Designing a minibinder against a MarR family regulator

The target was a DNA-binding MarR family transcriptional regulator from Actinomycetes.

Target sequence: MTSSHRRGPRTADVSSAVESAAEVLTALWDRTQQTSRTRVSPSQMQALAIVERHGQINLNGLAAELDAIPSSASRLCDRLQAAGLLTRAASVHNRREVMLALTRDGRALLAEIGRNRHQALARILADMSPDGREALLTGLSEFNDAVRSAGADEPWEQHA

Starting binder sequence: GGDDEDEERDAELRYLLDLLVKFAPLSNEISLYLFRFIARDFGLTRDQKRRLFYARQDYHFADADDPEEVERAARDLRRVADEVVEEQKARR

Computed backbone of the complex, before any changes:
């Protein structure tokens, strides 16, 4: 007898649902990347997206956006540059500053992955009711806000 | 009583650390949130926080094209998680 109005689902039930959805999304992403010429890890994808959003960003800025320590960000950039997806260039405003930017291949790959992921989701979202999609959007927005509101507790977390 | 509450806390800590391990390679934001929640809610020591944070970093940012590095980073994070659980039990 769960007659109680408006109490909402228990946190444990919601956590289980989120975990299940994450597994579904992971499987979908794996399938979309099997048709791509270049595989990228989640951390590589995040880095490419951050650089694209800024147009140009230096290594310290990228590390901060990634919440990564500088050495991890540097290694990630080295791998992306070796793959031809990222390049380094002097800043227009400060020639001593090295800026990171996407190559044409990097922008194309990010766009391809985005299209493939959107297409993989489109069928599922179309099978949802409009109210269901609205609720999902609201819930995801609140979830993401909560995740991003958590602050660092230690200085070394800030060196990301 | 008290033993039941301790067992529930240990199970909760294990569950959250299992989620942290699962999400570490998938999402930087979620795994960081889990780390910060665990550190605060269970009162982790500075040393426990440092070990857990760096192991999570190593796993999330491991080179996906190097399966040996990925597997090593995953094992390291699981080992640190196990150590944290046992250390927390010993503090009670």
């Amino acid at each position: 007898m769960t007659s109680s109005h408006r109490r909402g689902p228990r946190t444990a039930d919601v956590s289980s649902a989120v975990e299940s959805a994450a597994e579904v999304l992971t499987a979908l992403w794996d399938r979309t990347q099997q048709t791509s010429r270049t595989r990228v890890s989640p951390s590589q994808m995040q880095a490419l997206a951050i650089v694209e959003r800024h147009g140009q960003i230096n290594l310290n800025g990228l590390a901060a956006e990634l919440d990564a320590i500088p050495s991890s960000a540097s290694r990630l950039c080295d791998r992306l540059q070796a793959a031809g997806l990222l390049t380094r260039a002097a800043s227009v405003h400060n020639r001593r500053e090295v800026m990171l930017a996407l190559t044409r291949d990097g922008r194309a790959l990010l766009a391809e992955i985005g299209r493939n992921r959107h297409q993989a989701l489109a069928r599922i979202l179309a099978d949802m009711s409009p109210d269901g999609r609205e609720a999902l959007l609201t819930g995801l927005s609140e979830f993401n806000d909560a995740v991003r509101s958590a602050g660092a507790d230690e200085p070394w977390e800030q060196h990301a | 009583g008290g033993d039941d509450e301790d067992e529930e806390r240990d199970a909760e800590l294990r569950y959250l650390l299992d989620l942290l391990v699962k999400f570490a390679p998938l999402s930087n934001e979620i795994s960081l949130y889990l780390f910060r929640f665990i550190a605060r809610d269970f009162g982790l020591t500075r040393d426990q926080k440092r070990r857990l944070f760096y192991a999570r970093q190593d796993y999330h940012f491991a080179d996906a094209d190097d399966p040996e590095e990925v597997e090593r980073a995953a094992r390291d994070l699981r080992r640190v998680a196990d150590e944290v659980v046992e250390e927390q039990k010993a503090r009670r």

All structures and binding outcomes here were computed, not measured.

Round 1. The binder's phenylalanine 61, in helix 3, was changed to glutamine. Phe61 had packed against the target's Ser43, Leu66, Ala68, Ser72 and Leu76, with its backbone hydrogen-bonded to Arg79. Set against the starting design, the variant's predicted binding was far inferior. It could not be placed reliably on the target, probably because a polar amide is a poor substitute for a ring in this partly greasy pocket.

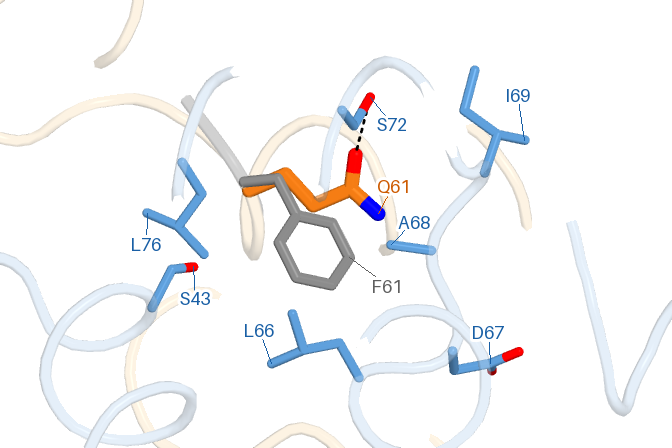
Phenylalanine 61 (old side chain, gray) to glutamine (new, orange), with target residues in blue, including Ser43, Leu66 and Leu76. In every panel, a dashed line is a polar contact in that particular model; the discussion ignores those that don't recur across predictions.

Round 2. The same pocket residue, phenylalanine 61, became leucine. Of the two, the starting design and the variant, the better predicted binder by far was the starting design. Again no convincing complex emerged. Leucine is hydrophobic too, so the pocket appears to need the size or flat shape of the ring.

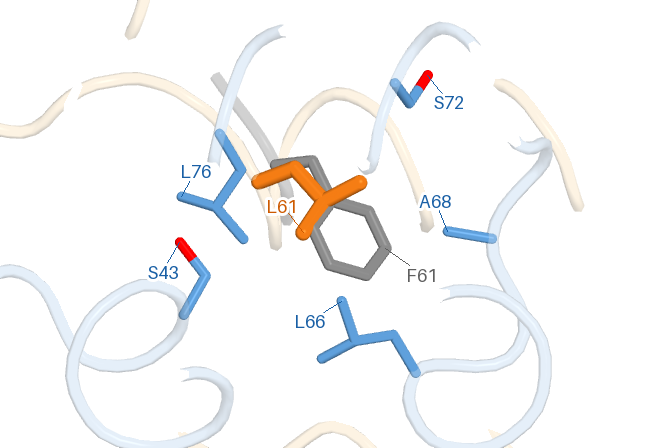
Phenylalanine 61 to leucine, with target Ser43, Leu66, Ala68, Ser72 and Leu76.

Round 3. The binder's leucine 19 and isoleucine 30 both became histidine. Leu19, in helix 1, had only grazed the target's Glu19, while Ile30, in helix 2, had rested on its Phe143. The prediction was a looser binder than the best design so far. Its position on the target was uncertain. A polar ring may suit Phe143 poorly, but either mutation could have been responsible.

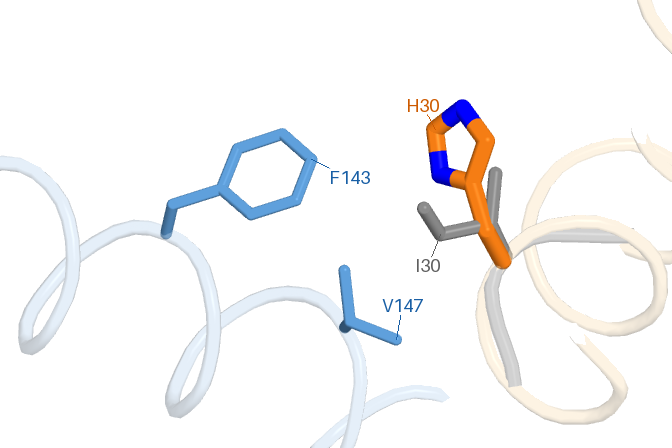
Isoleucine 30 to histidine, laid onto the earlier design's pose, with target Phe143 and Val147.

Round 4. The binder's glutamate 29 went to histidine and its loop residue aspartate 63 to serine. They had formed salt bridges with the target's Arg148 and Arg79, respectively. Next to the best design so far, the variant was predicted to bind worse. It had no dependable binding mode. Removing negative charges opposite arginines is a plausible cause, though the mutations were not tested separately.

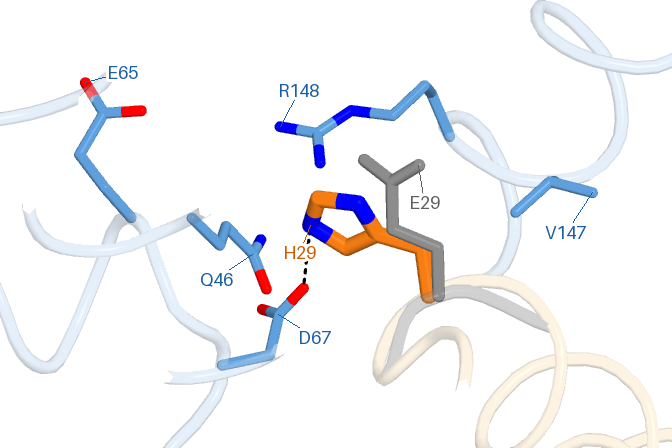
Glutamate 29 to histidine, with target residues including Asp67, Val147 and Arg148.

Round 5. Leucine 26, in the binder's helix 1, became phenylalanine. It had brushed the target's Thr26 and Pro42. Compared with the best design so far, predicted binding was about the same, and the mutation was not kept. The ring packed on target Thr26 and binder Lys22 settled against target Glu19, but binder Arg40 lost its salt bridge to target Asp153. These changes may have offset each other.

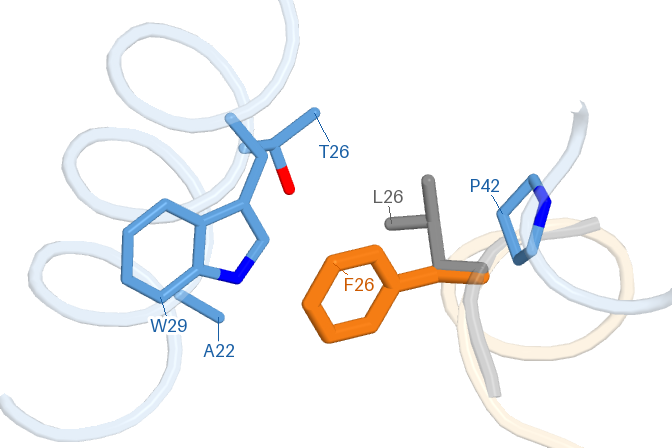
Leucine 26 to phenylalanine, with target Ala22, Thr26, Trp29 and Pro42.

Round 6. The same lightly touching leucine 26 was changed to asparagine. Between this variant and the best design so far, neither was the clearly better predicted binder, so leucine stayed. Asn26 skimmed the same target residues, and the salt bridge from binder Glu29 to target Arg148 disappeared. With both a large ring and a small amide tolerated, position 26 seemed to contribute little.

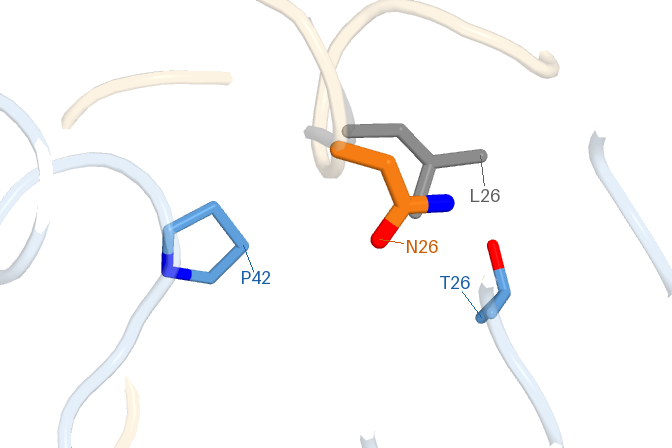
Leucine 26 to asparagine, with target Thr26 and Pro42.

Round 7. Phenylalanine 53, in the binder's helix 3, became tyrosine. It had lain against the target's Trp156 and Glu157. The computed result was a binder on par with the best design so far, and it was set aside. Tyr53 made only glancing contact with target Asp67, Ile69 and Pro155. Binder Gln57 gained packing on target Ile69, while Arg40 let go of target Asp153. The original ring's contacts were apparently replaceable.

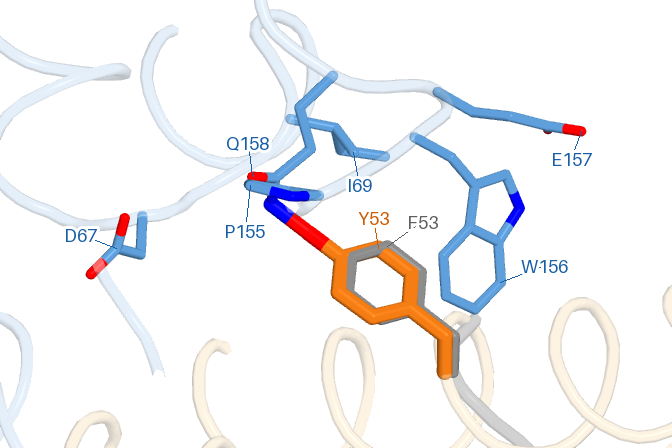
Phenylalanine 53 to tyrosine, with target residues including Ile69, Pro155, Trp156 and Glu157.

Round 8. Arginine 40, the helix 2 residue paired with the target's Asp153, was changed to asparagine. The variant was predicted to bind about as well as the best design so far and was not adopted. Asn40 made no lasting target contact. Binder Leu19 gained packing on target Glu19, and Glu29 lost its bridge to target Arg148. Both lost bridges looked dispensable, as ion pairs exposed to water often are.

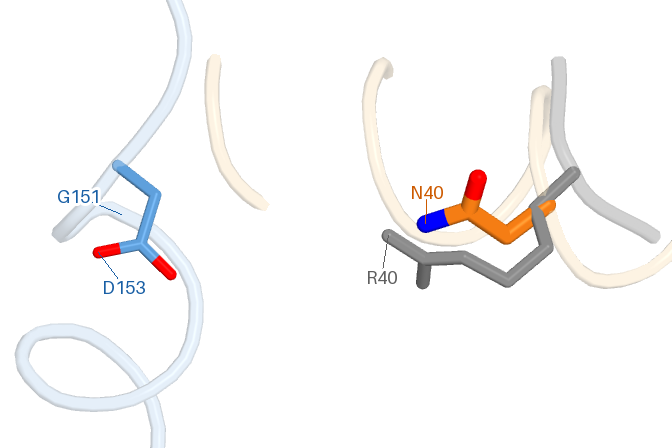
Arginine 40 to asparagine, with target Gly151 and Asp153.

Round 9. The binder's tyrosine 54, in helix 3, became threonine, and aspartate 63 became tryptophan. Tyr54 had packed on the target's Ile69, and Asp63 had lain against and paired with its Arg79. Set against the best design so far, predicted binding was inferior. No trustworthy complex was obtained. Less cover for Ile69, the missing charge or the bulk of tryptophan could each have contributed.

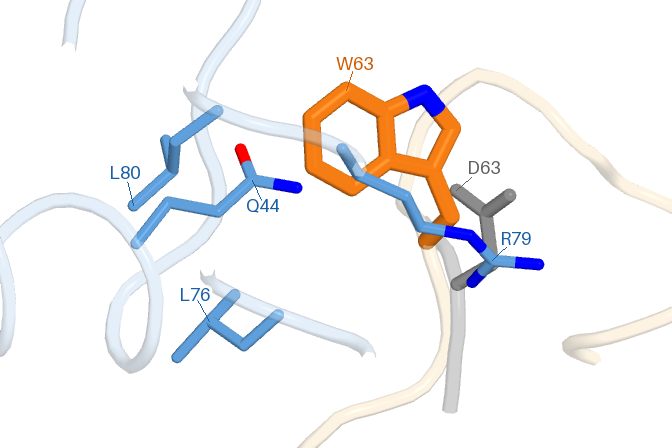
Aspartate 63 to tryptophan, with target Gln44, Leu76, Arg79 and Leu80.

Round 10. Alanine 64, a binder loop residue just within reach of the target's Ser41, became glutamate. Neither the variant nor the best design so far came out ahead in predicted binding, so alanine remained. Glu64 packed on Ser41, and binder Lys22 and Leu26 gained packing on target Glu19 and Thr26. The cost of drawing a charged group away from water may have cancelled any benefit.

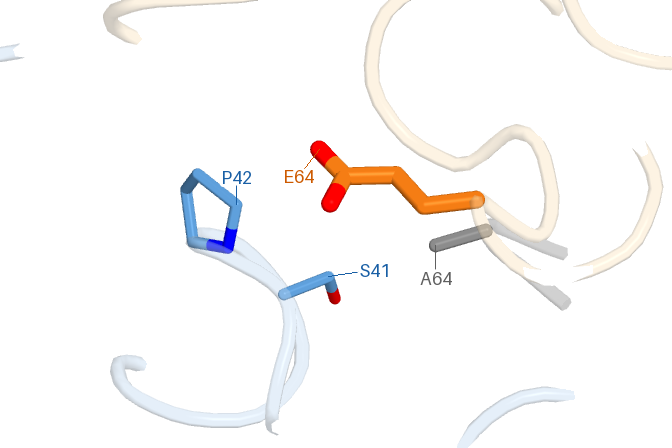
Alanine 64 to glutamate, with target Ser41 and Pro42.

Round 11. Alanine 64, with its faint contact to target Ser41, was next changed to tyrosine. The prediction was a tighter binder, and it became the best design so far. Tyr64 packed on Ser41, although binder Phe61 lost touch with target Leu76. Since glutamate had also reached Ser41, the gain probably reflected the broad, uncharged surface of the ring.

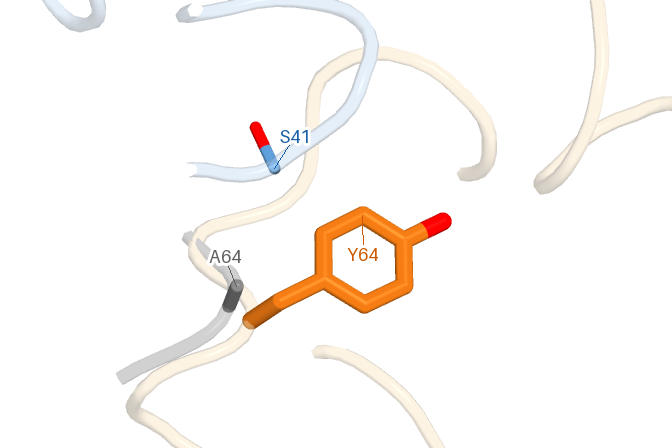
Alanine 64 to tyrosine, with target Ser41.

Round 12. With Tyr64 carried forward, the binder's tyrosine 54, which packed on target Ile69, became tryptophan. Next to the best design so far, the variant was predicted to bind worse. Trp54 still lay on Ile69 and binder Tyr64 reached target Arg39, but Lys22 lost its salt bridge to target Glu19. The larger ring may have shifted the binder, though the local contacts did not explain the decline.

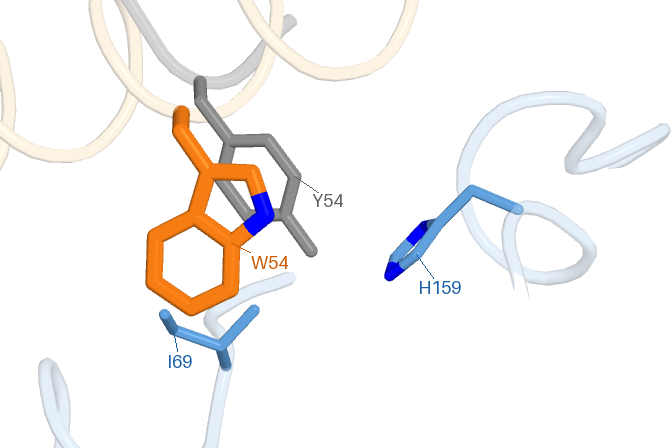
Tyrosine 54 to tryptophan, with target Ile69 and His159.

Round 13. Phenylalanine 61 to leucine was tried again, now alongside Tyr64. Here Phe61 had packed on target Ser43, Leu66, Ala68 and Ser72, with its backbone bonded to Arg79. Compared with the best design so far, predicted binding was far inferior. The variant found no reliable position, suggesting that the nearby tyrosine could not make up for an underfilled pocket.

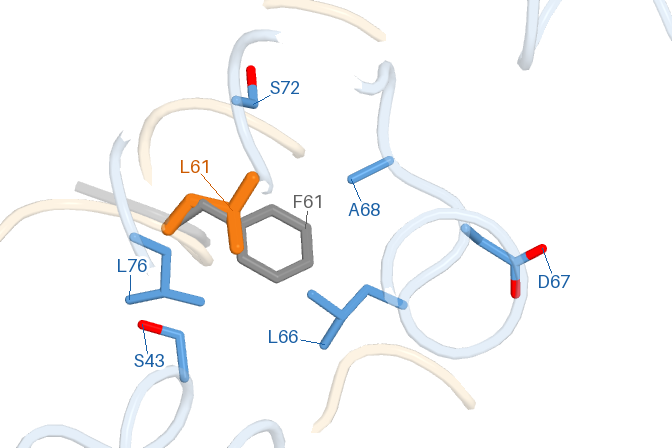
Phenylalanine 61 to leucine, with target residues including Ser43, Leu66, Ala68 and Ser72.

Round 14. The binder's lysine 22 became arginine, and lysine 49, in helix 3, became leucine. Lys22 had packed and formed salt bridges with target Glu19 and Glu23, while Lys49 had paired with Glu154 and rested on Trp156. Of the two designs, the better predicted binder was the best design so far. Arg22 kept only the Glu19 bridge, and Leu49 only the Trp156 packing. Binder Arg36, Arg40 and Phe53 also lost contacts with target Ala150, Asp153 and Glu157, respectively. Poorer charge pairing was a likely cause, but could not be pinned on either mutation.

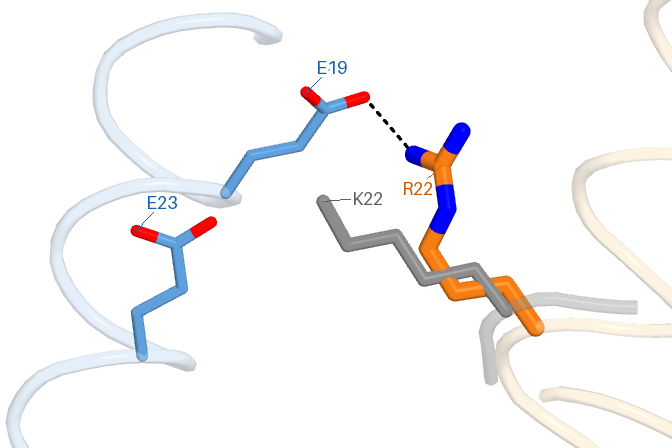
Lysine 22 to arginine, with target Glu19 and Glu23.

Round 15. The binder's isoleucine 30 became leucine, and glutamine 57, in helix 3, became asparagine. Ile30 had packed on target Phe143, while Gln57 had touched Ala68 and hydrogen-bonded to the backbone of Asp67 and Ile69. The prediction was a far tighter binder, which became the best design so far. Leu30 stayed on Phe143. Asn57 kept the Ile69 backbone bond, packed on that residue and added a hydrogen bond to target Ser72. Binder Asn28 bonded to target Gln46, Phe53 met Ile69 and Phe61 regained Leu76, while Arg40 released Asp153. The shorter amide may have let helix 3 sit more snugly, though leucine's share of the gain was unknown.

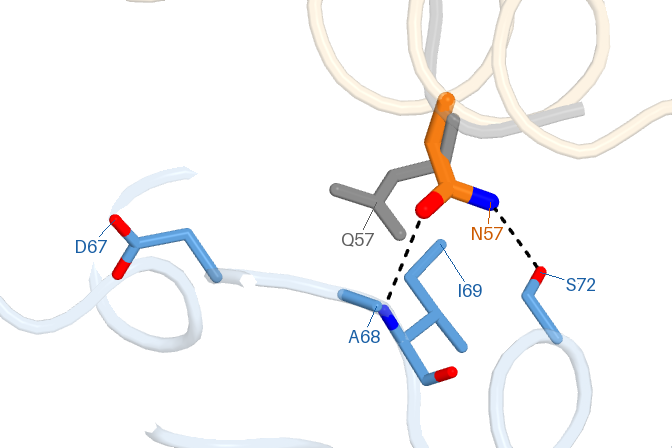
Glutamine 57 to asparagine, with target Asp67, Ala68, Ile69 and Ser72.

Round 16. In that design, histidine 60 of helix 3, which packed on target Ser43, became phenylalanine. Next to the best design so far, the variant was predicted to bind better, and it was kept. Phe60 covered target Pro42 as well as Ser43, and its backbone hydrogen-bonded to Ser43. Binder Lys49 also formed a salt bridge with target Glu154. A nonpolar ring probably suited the proline's hydrocarbon face better than histidine did.

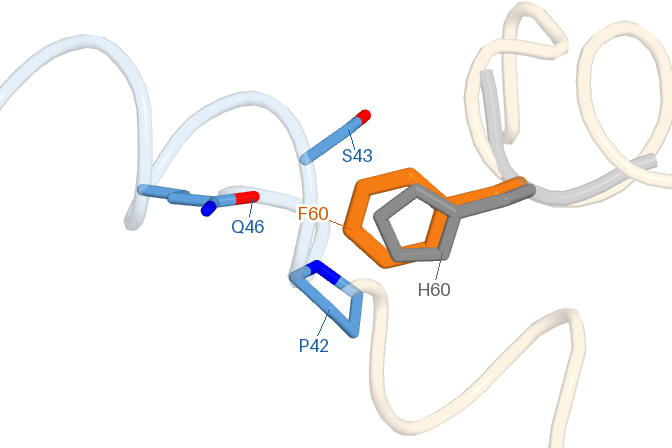
Histidine 60 to phenylalanine, with target Pro42, Ser43 and Gln46.

The overall best design carried Leu30, Asn57, Phe60 and Tyr64. It was predicted to bind far better than the start, with a confidently modelled interface.

Final binder sequence: GGDDEDEERDAELRYLLDLLVKFAPLSNELSLYLFRFIARDFGLTRDQKRRLFYARNDYFFADYDDPEEVERAARDLRRVADEVVEEQKARR

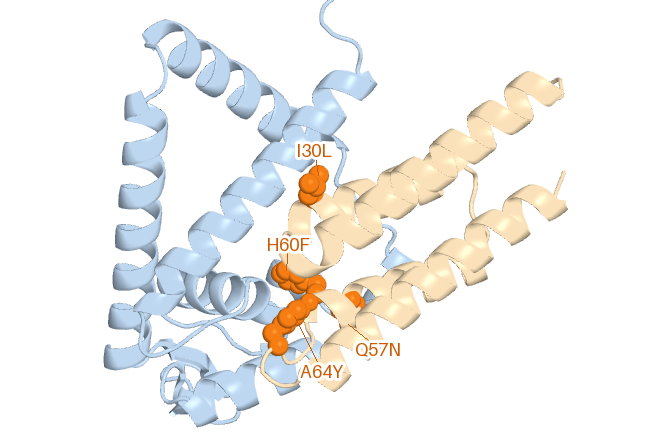
The final complex, with the target pale blue, the binder pale orange and side chains that differ from the start as orange spheres.

For this target, the predictions favored a cluster of aromatic rings at the end of the binder's helix 3 and the following loop. Phe61 filled the pocket around target Leu66, Ala68 and Leu76, Phe60 covered Pro42 and Ser43, and Tyr64 lay on Ser41. Nearby, tyrosine was preferred to tryptophan at position 54, against target Ile69. A short amide at 57, bonding to target Ile69 and Ser72, was favored together with leucine at 30, although Leu30 made no steady target contact in the final model.

On evidence from paired mutations only, the predictions also favored keeping binder Lys22 and Lys49 opposite target glutamates and Asp63 opposite target Arg79. Binder Asn28, Leu32, Tyr33 and Arg36 contributed to the interface but were never varied, while positions 26, 40 and 53 tolerated the changes tried. The predictions weighed most heavily against replacing the ring at 61 with a smaller or polar side chain.